Biochemist: The target is a four-helix bundle copper-binding protein from Parapedobacter.

Its sequence: MDERYHALLEKVWHCALMAEKCATSCLTSERIGELAPCIRLSFDCAETCMQLVRAVKRQSVLVPSLLRICDYICQLCAEECDKHEDDACQQCAAACLLCSEACRKLTDDNKIPKSTSLM

The starting minibinder: SEEEILEKFFELPEEMMKKIAENRKGIKEVFEKLKSGELNEEEAREELKELQKELVKAKNAHMEAMDALN

Modelled complex:
């Protein structure tokens, strides 16, 4: 496997785990209403990351598109989670930023016609 | 061996994804029990905290496995 995909997978599944941990932690909070956007984005981020990992492992034609989607959701999740002081939120935001960066590096290297770009 | 290292590298994400799937199932079960009245809010919060502890354990085990691969 390409060394760049090795580095990508490390960032992506770490992000999935941190996002899942973040959402679960936020569900235990008395501030759950304030954290609702963070919970939703964290669950979406974890799910998208898992889909990307599975796609990479089977060398799916969807990998370039999933890289873009994962980059997008990780950016949204990081922005939302960064608003909150909670350690779980800050750790999730940091993991999402690293994952987004890894996805962008591979997206640039695997150039796809931009007709499918949503951002 | 390189083959063993590569095999573990591909299997570690699968183990973590399995833990995430188990966590999602556990959360769903907690909310179903809360809706049915089997659990009150405090009991549900305690079960959610236990689920989070399992994710922390999974994170720690993963970090140790990654150190062993390096």
């Amino acid at each position: 496997m390409d060394e760049r995909y090795h580095a990508l997978l490390e960032k992506v599944w770490h992000c999935a785990l941190m996002a899942e941990k973040c959402a679960t932690s936020c569900l235990t909070s008395e501030r759950i209403g304030e954290l609702a956007p963070c919970i939703r984005l964290s669950f979406d981020c974890a799910e998208t990351c898992m889909q990307l990992v599975r796609a990479v492992k089977r060398q799916s034609v969807l990998v370039p598109s999933l890289l873009r989607i994962c980059d997008y959701i990780c950016q949204l999740c990081a922005e939302e989670c960064d608003k909150h002081e909670d350690d779980a939120c800050q750790q999730c935001a940091a993991a999402c930023l690293l994952c987004s960066e890894a996805c962008r590096k591979l997206t640039d290297d695997n150039k796809i016609p931009k007709s499918t770009s949503l951002m | 061996s390189e083959e063993e290292i590569l095999e573990k590298f591909f299997e570690l994400p699968e183990e973590m994804m399995k833990k995430i799937a188990e966590n999602r199932k556990g959360i769903k079960e907690v909310f179903e029990k809360l809706k049915s009245g089997e659990l009150n809010e405090e009991e549900a919060r305690e079960e959610l905290k236990e689920l989070q502890k399992e994710l922390v354990k999974a994170k720690n085990a993963h970090m140790e496995a990654m150190d062993a691969l390096n």

Structural biologist: Every structure and verdict on binding here is computed rather than measured.

Biochemist: The first round swaps R24Q in the binder's first helix and M66Y in its second. What happens?

Structural biologist: The pair underperforms in silico and is dropped. It removes a positive charge and adds an aromatic ring, but neither this variant nor the starting design docks reliably, so contacts cannot explain the result.

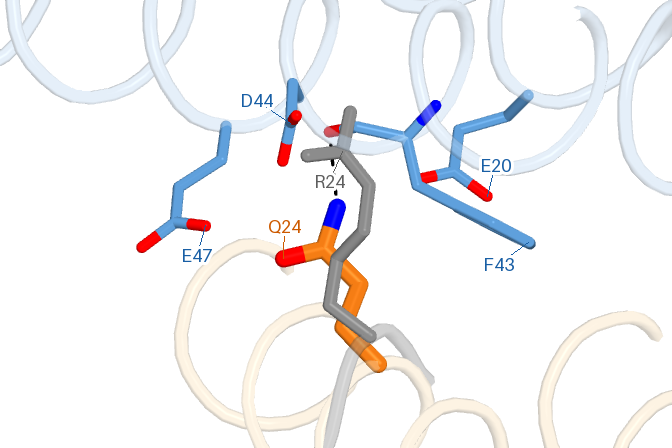
Binder swap R24Q near target E20, F43, D44 and E47, with the old side chain gray, the new one orange and target residues blue. The close-ups each come from a single predicted structure, whose polar contacts are dashed; the text counts only contacts that most of the models share.

Biochemist: What about E50K, in the second helix?

Structural biologist: Predicted binding is essentially unchanged, so the starting design remains the current lead. Reversing this charge still leaves the binder's placement uncertain.

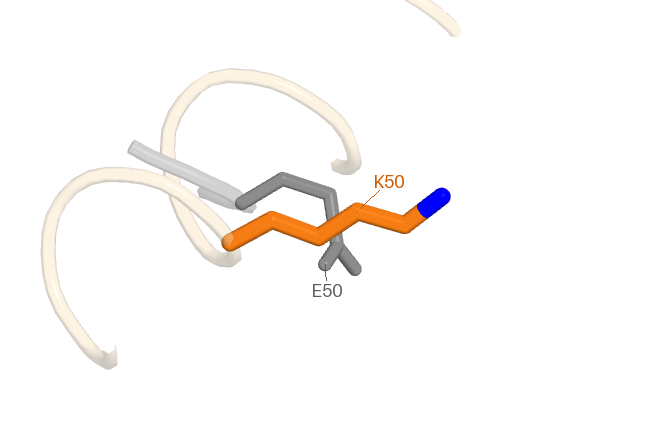
Binder swap E50K, with no target residue close enough to draw.

Biochemist: And E14F with R24Y, both in the first helix?

Structural biologist: They are predicted to destabilize the complex and are discarded. Two charged side chains become aromatic without producing a trustworthy pose. Both variants lacking binder R24 fare worse, though each carries another swap that could be responsible.

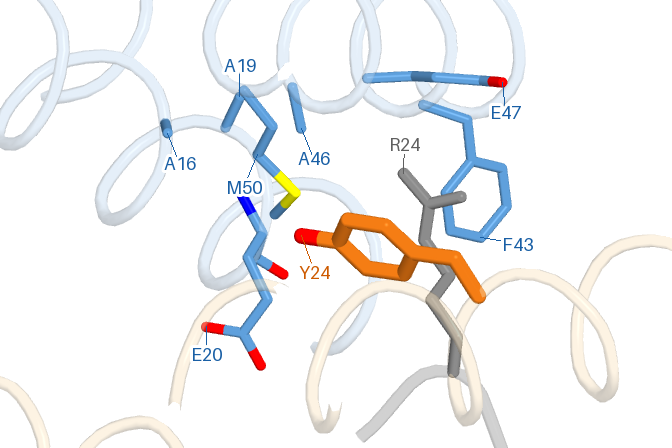
Binder swap R24Y near target E20, F43, E47 and M50.

Biochemist: How does L48F, in the second helix, fare?

Structural biologist: It outperforms the start in silico and becomes the current lead. The binder now has a well-defined pose, with its F48 against target L27 and T28. The broad ring plausibly covers that leucine and the threonine's methyl group better than the smaller side chain could.

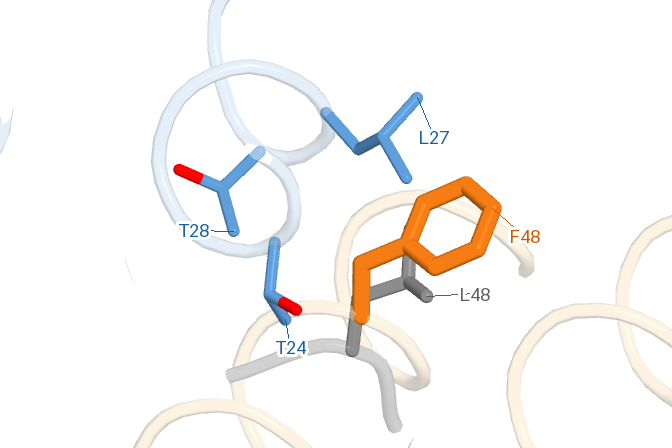
Binder swap L48F beside target T24, L27 and T28.

Biochemist: Further along that helix, what does H62N do?

Structural biologist: The modelled interface holds level, and the swap is not kept. Histidine and asparagine both rest against target W13, which suggests this contact does not require a ring.

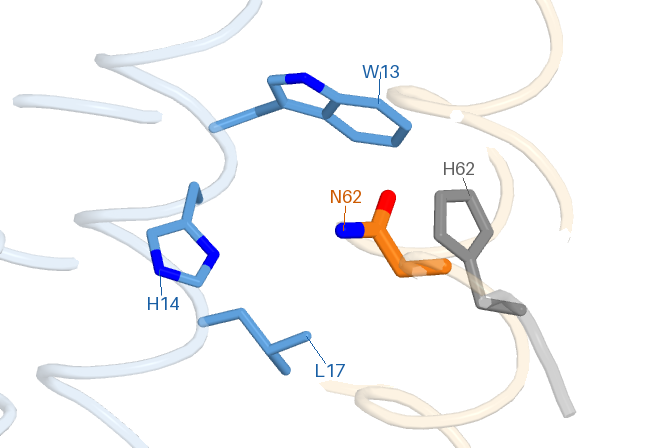
Binder swap H62N beside target W13, H14 and L17.

Biochemist: What about M16S in the first helix with K49Q in the second?

Structural biologist: Together they are expected to reduce affinity, so neither stays. Binder position 16 still touches target W13 and L17, and position 49 still meets target T28. Binder L55 and M66 even gain contacts with target T24 and E10, respectively. Small, polar serine may cover the hydrophobic patch less well than methionine, but the lost lysine charge could also matter.

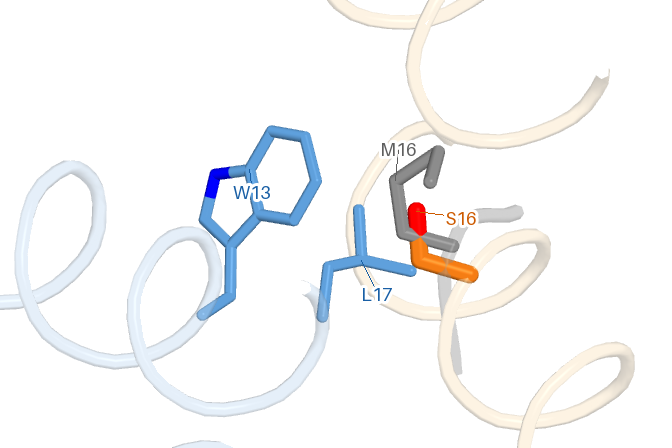
Binder swap M16S beside target W13 and L17.

Biochemist: How do E2L and N23T, both in the first helix, turn out?

Structural biologist: The modelled interface deteriorates sharply, and the current lead stands. Binder E2 has no consistent partner in the lead, whereas N23 hydrogen-bonds to target E20 and T24. The variant no longer docks convincingly. Shorter, branched threonine may fail to make those bonds, although this round alone cannot separate the swaps.

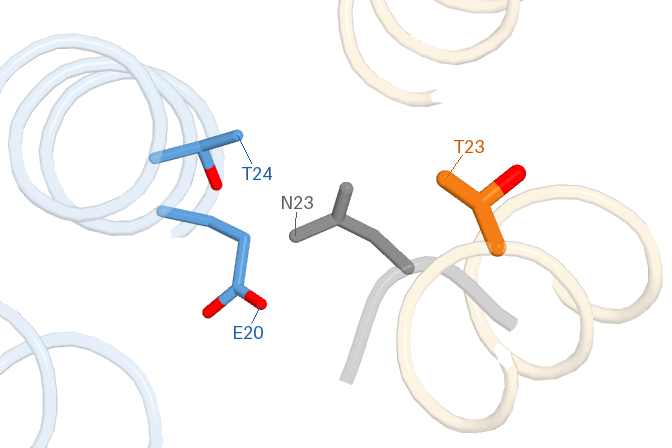
Binder swap N23T beside target E20 and T24.

Biochemist: And R45T with F48Y, in the second helix?

Structural biologist: They are predicted to destabilize the complex severely and are rejected. In the lead, binder R45 hydrogen-bonds to the backbone of target T28 and touches target E30, while binder F48 covers target L27 and T28. With both swaps, the reliable pose disappears. Threonine lacks arginine's reach, and tyrosine brings a hydroxyl that is costly to bury, so either could be at fault.

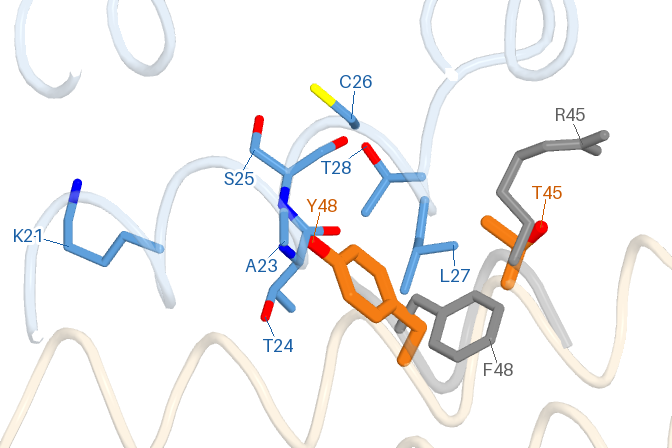
Binder swaps F48Y and R45T near target T24, S25, L27 and T28.

Biochemist: What does E2L do alone?

Structural biologist: It underperforms in silico and is dropped. Neither side chain holds a steady target contact, and binder M66 gains one with target E10, so the contacts do not explain the decline. It is milder than with N23T included, which suggests the threonine adds to the damage in that pairing.

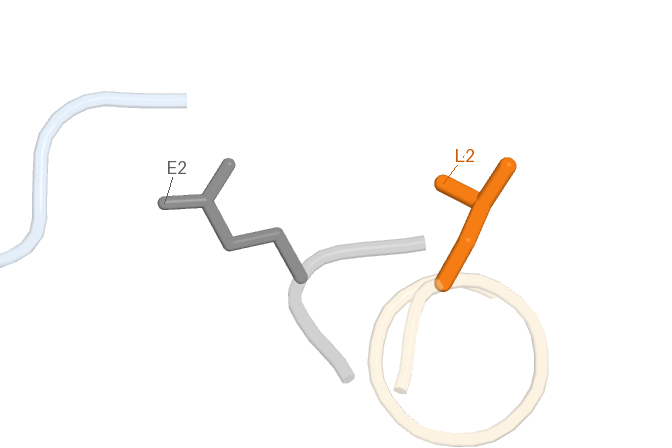
Binder swap E2L, with no target residue near enough to show.

Biochemist: What if N23T comes with K59I, in the second helix?

Structural biologist: That pair is expected to enhance affinity greatly, and both swaps join F48 in the current lead. Binder position 59 moves from touching target L17 and M18 to touching L17 and K21. Isoleucine plausibly suits the leucine and the lysine's hydrocarbon stem, while removing a positive charge near target K21.

Binder T23 gives up the asparagine's hydrogen bonds and only grazes target T24. Elsewhere, binder M17 gains target W13 and binder Q52 gains target T24 and T28, while binder I20 and L55 lose target A16 and K21, respectively. K59I looks the likelier source of the gain, but this round does not isolate it.

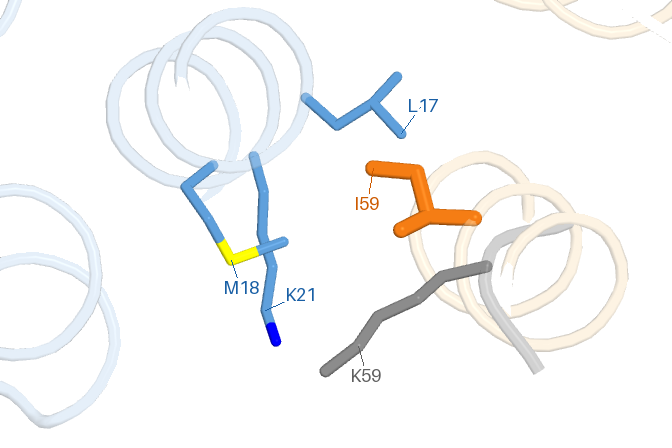
Binder swap K59I beside target L17, M18 and K21.

Biochemist: How does E2L behave on this lead?

Structural biologist: Expected affinity hardly moves, so E2 stays. Position 2 again has no steady partner, and leucine's earlier penalty seems to depend on the rest of the design. This variant also differs from the much poorer E2L and N23T design only by K59I, which supports crediting the isoleucine.

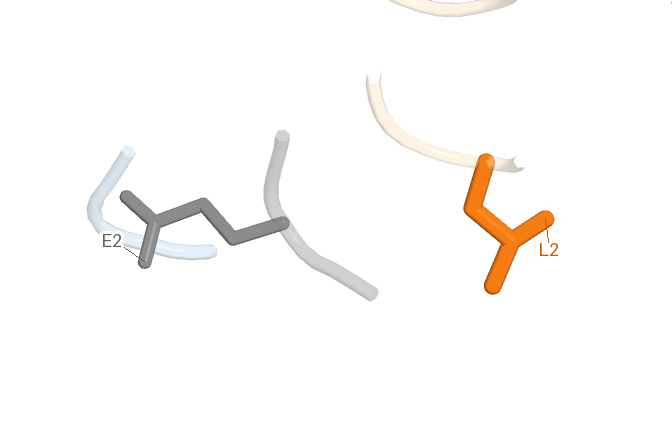
Binder swap E2L, with no target residue within drawing distance.

Biochemist: What comes of K49N and L55R, in the second helix?

Structural biologist: The variant underperforms badly in silico and is set aside. In the lead, binder K49 lies against target T28 and binder L55 against target E20 and T24; afterward, there is no dependable pose. Arginine might seem a match for E20, but its long, charged side chain may fit poorly where leucine packs. Shortening residue 49 may contribute too.

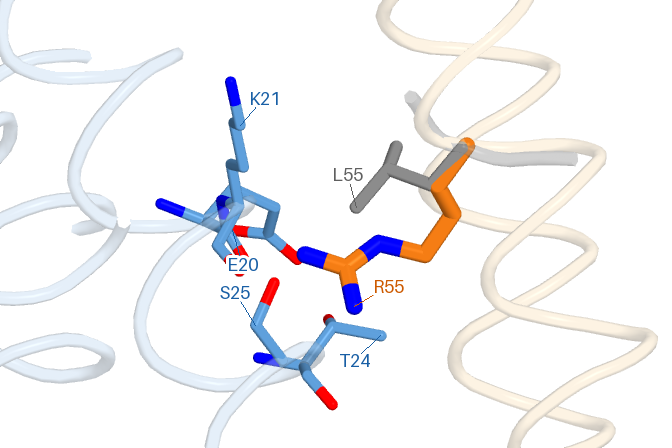
Binder swap L55R near target E20, K21, T24 and S25.

Biochemist: And E2Q with I5K, at the start of the first helix?

Structural biologist: Predicted stability stays about the same, and neither is adopted. Binder position 2 remains unengaged, position 5 loses its contact with target H6, and binder Q52 loses a hydrogen bond to target S25. Those interactions appear to count for little here.

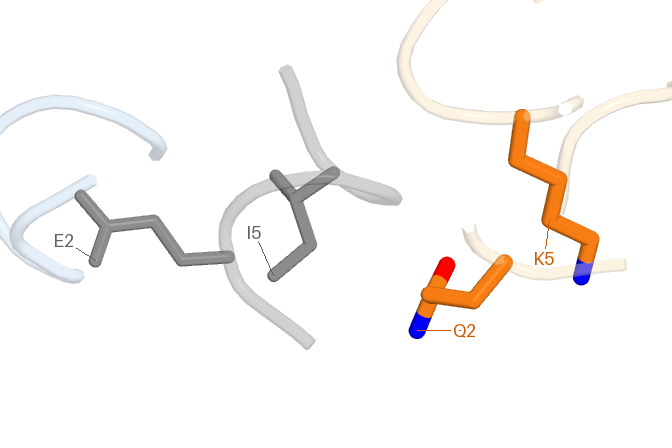
Binder swaps E2Q and I5K, with no target residue close enough to appear.

Biochemist: What does F10G do in that helix?

Structural biologist: It performs on a par with the current lead in silico, and F10 is retained. The ring lies against target K57, which glycine scarcely reaches. The backbone of binder F9 gains a hydrogen bond to that lysine, perhaps compensating, while binder Q52 again loses its bond to target S25.

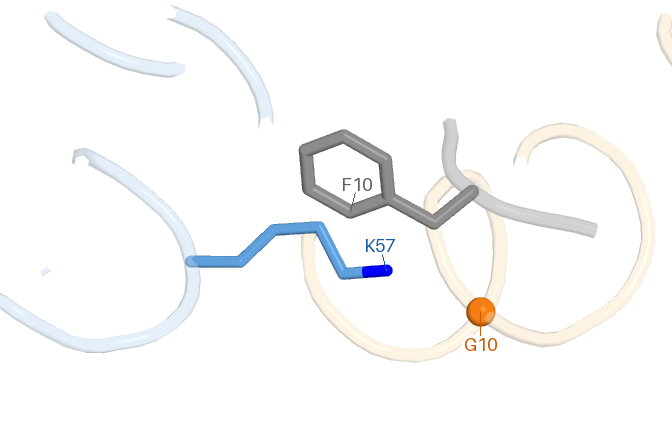
Binder swap F10G beside target K57.

Biochemist: How about I20K in the first helix with M63Q in the second?

Structural biologist: The modelled interface deteriorates, so both are left behind. Binder K20 keeps isoleucine's neighbors, target E20 and M50, but brings a charge beside the methionine. Binder Q63 loses the contact M63 makes with target H14. Either loss of hydrophobic character could explain it. The hydrogen bonds of binder F9 and Q52 change just as in the neutral F10G round, making them less likely causes.

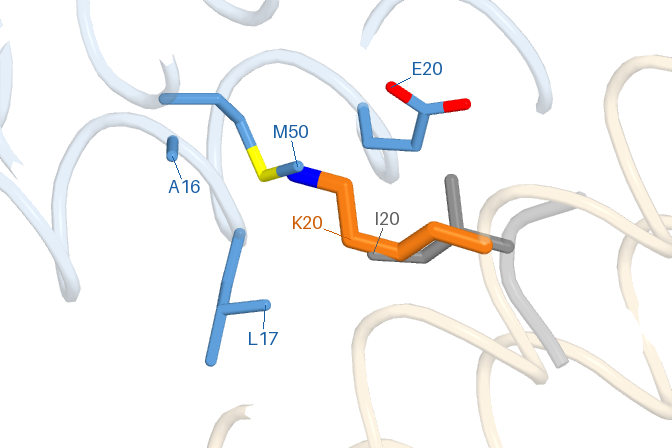
Binder swap I20K among target A16, L17, E20 and M50.

Biochemist: And P13A in the first helix with Q52H in the second?

Structural biologist: They are predicted to stabilize the complex, and both enter the current lead. Binder A13 meets target W13, which proline does not steadily touch, and alanine generally suits a helix better. Binder H52 keeps glutamine's packing against target T24, S25 and T28 and adds K21. Where glutamine hydrogen-bonds to target S25, histidine bonds to T24 and the S25 backbone. Either swap, or both, could supply the gain.

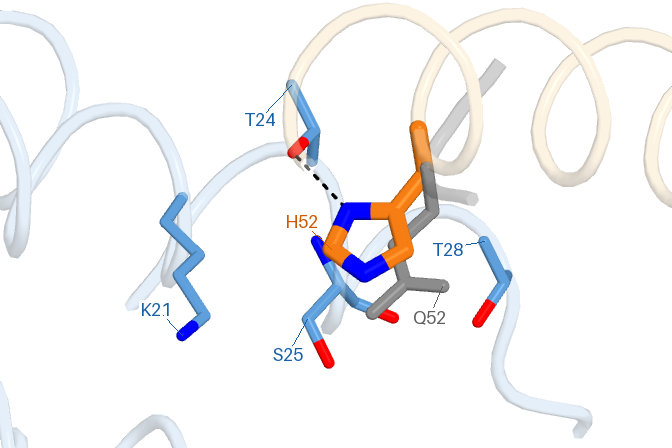
Binder swap Q52H beside target K21, T24, S25 and T28.

Biochemist: Which design comes out best overall?

Structural biologist: The one carrying P13A, N23T, L48F, Q52H and K59I, which far outperforms the start in silico and has a confidently modelled interface.

Its sequence: SEEEILEKFFELAEEMMKKIAETRKGIKEVFEKLKSGELNEEEAREEFKELHKELVKAINAHMEAMDALN

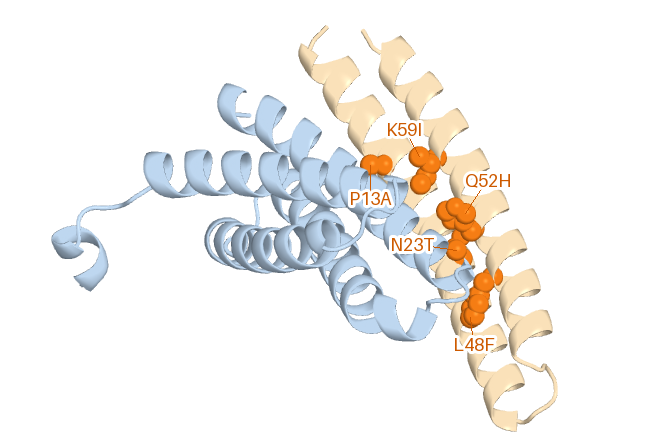
The whole final complex, with the target pale blue, the binder pale orange and side chains that differ from the start as orange spheres.

Biochemist: So what does this target want from a binder?

Structural biologist: The predictions favor two helices with a largely hydrophobic face and a few well-placed polar groups. On the binder's second helix, that means phenylalanine at 48 against target L27 and T28, and isoleucine at 59 against target L17; these have the clearest support. Paired swaps also point to arginine at 45, hydrogen-bonding histidine at 52 and leucine at 55.

On the first helix, binder F9, A13, M16 and M17 gather around target W13, and binder I20 meets target M50. Binder R24 forms salt bridges with target E20 and E47, and binder E14 with target R54, though neither is tested alone.

The predictions tolerate the swaps at binder positions 5, 10 and 62. They disfavor variants that put polar or charged groups at 16, 20, 48, 55 or 63, or remove the charges at 14, 24, 45 or 49, with the caution that all those swaps come in pairs.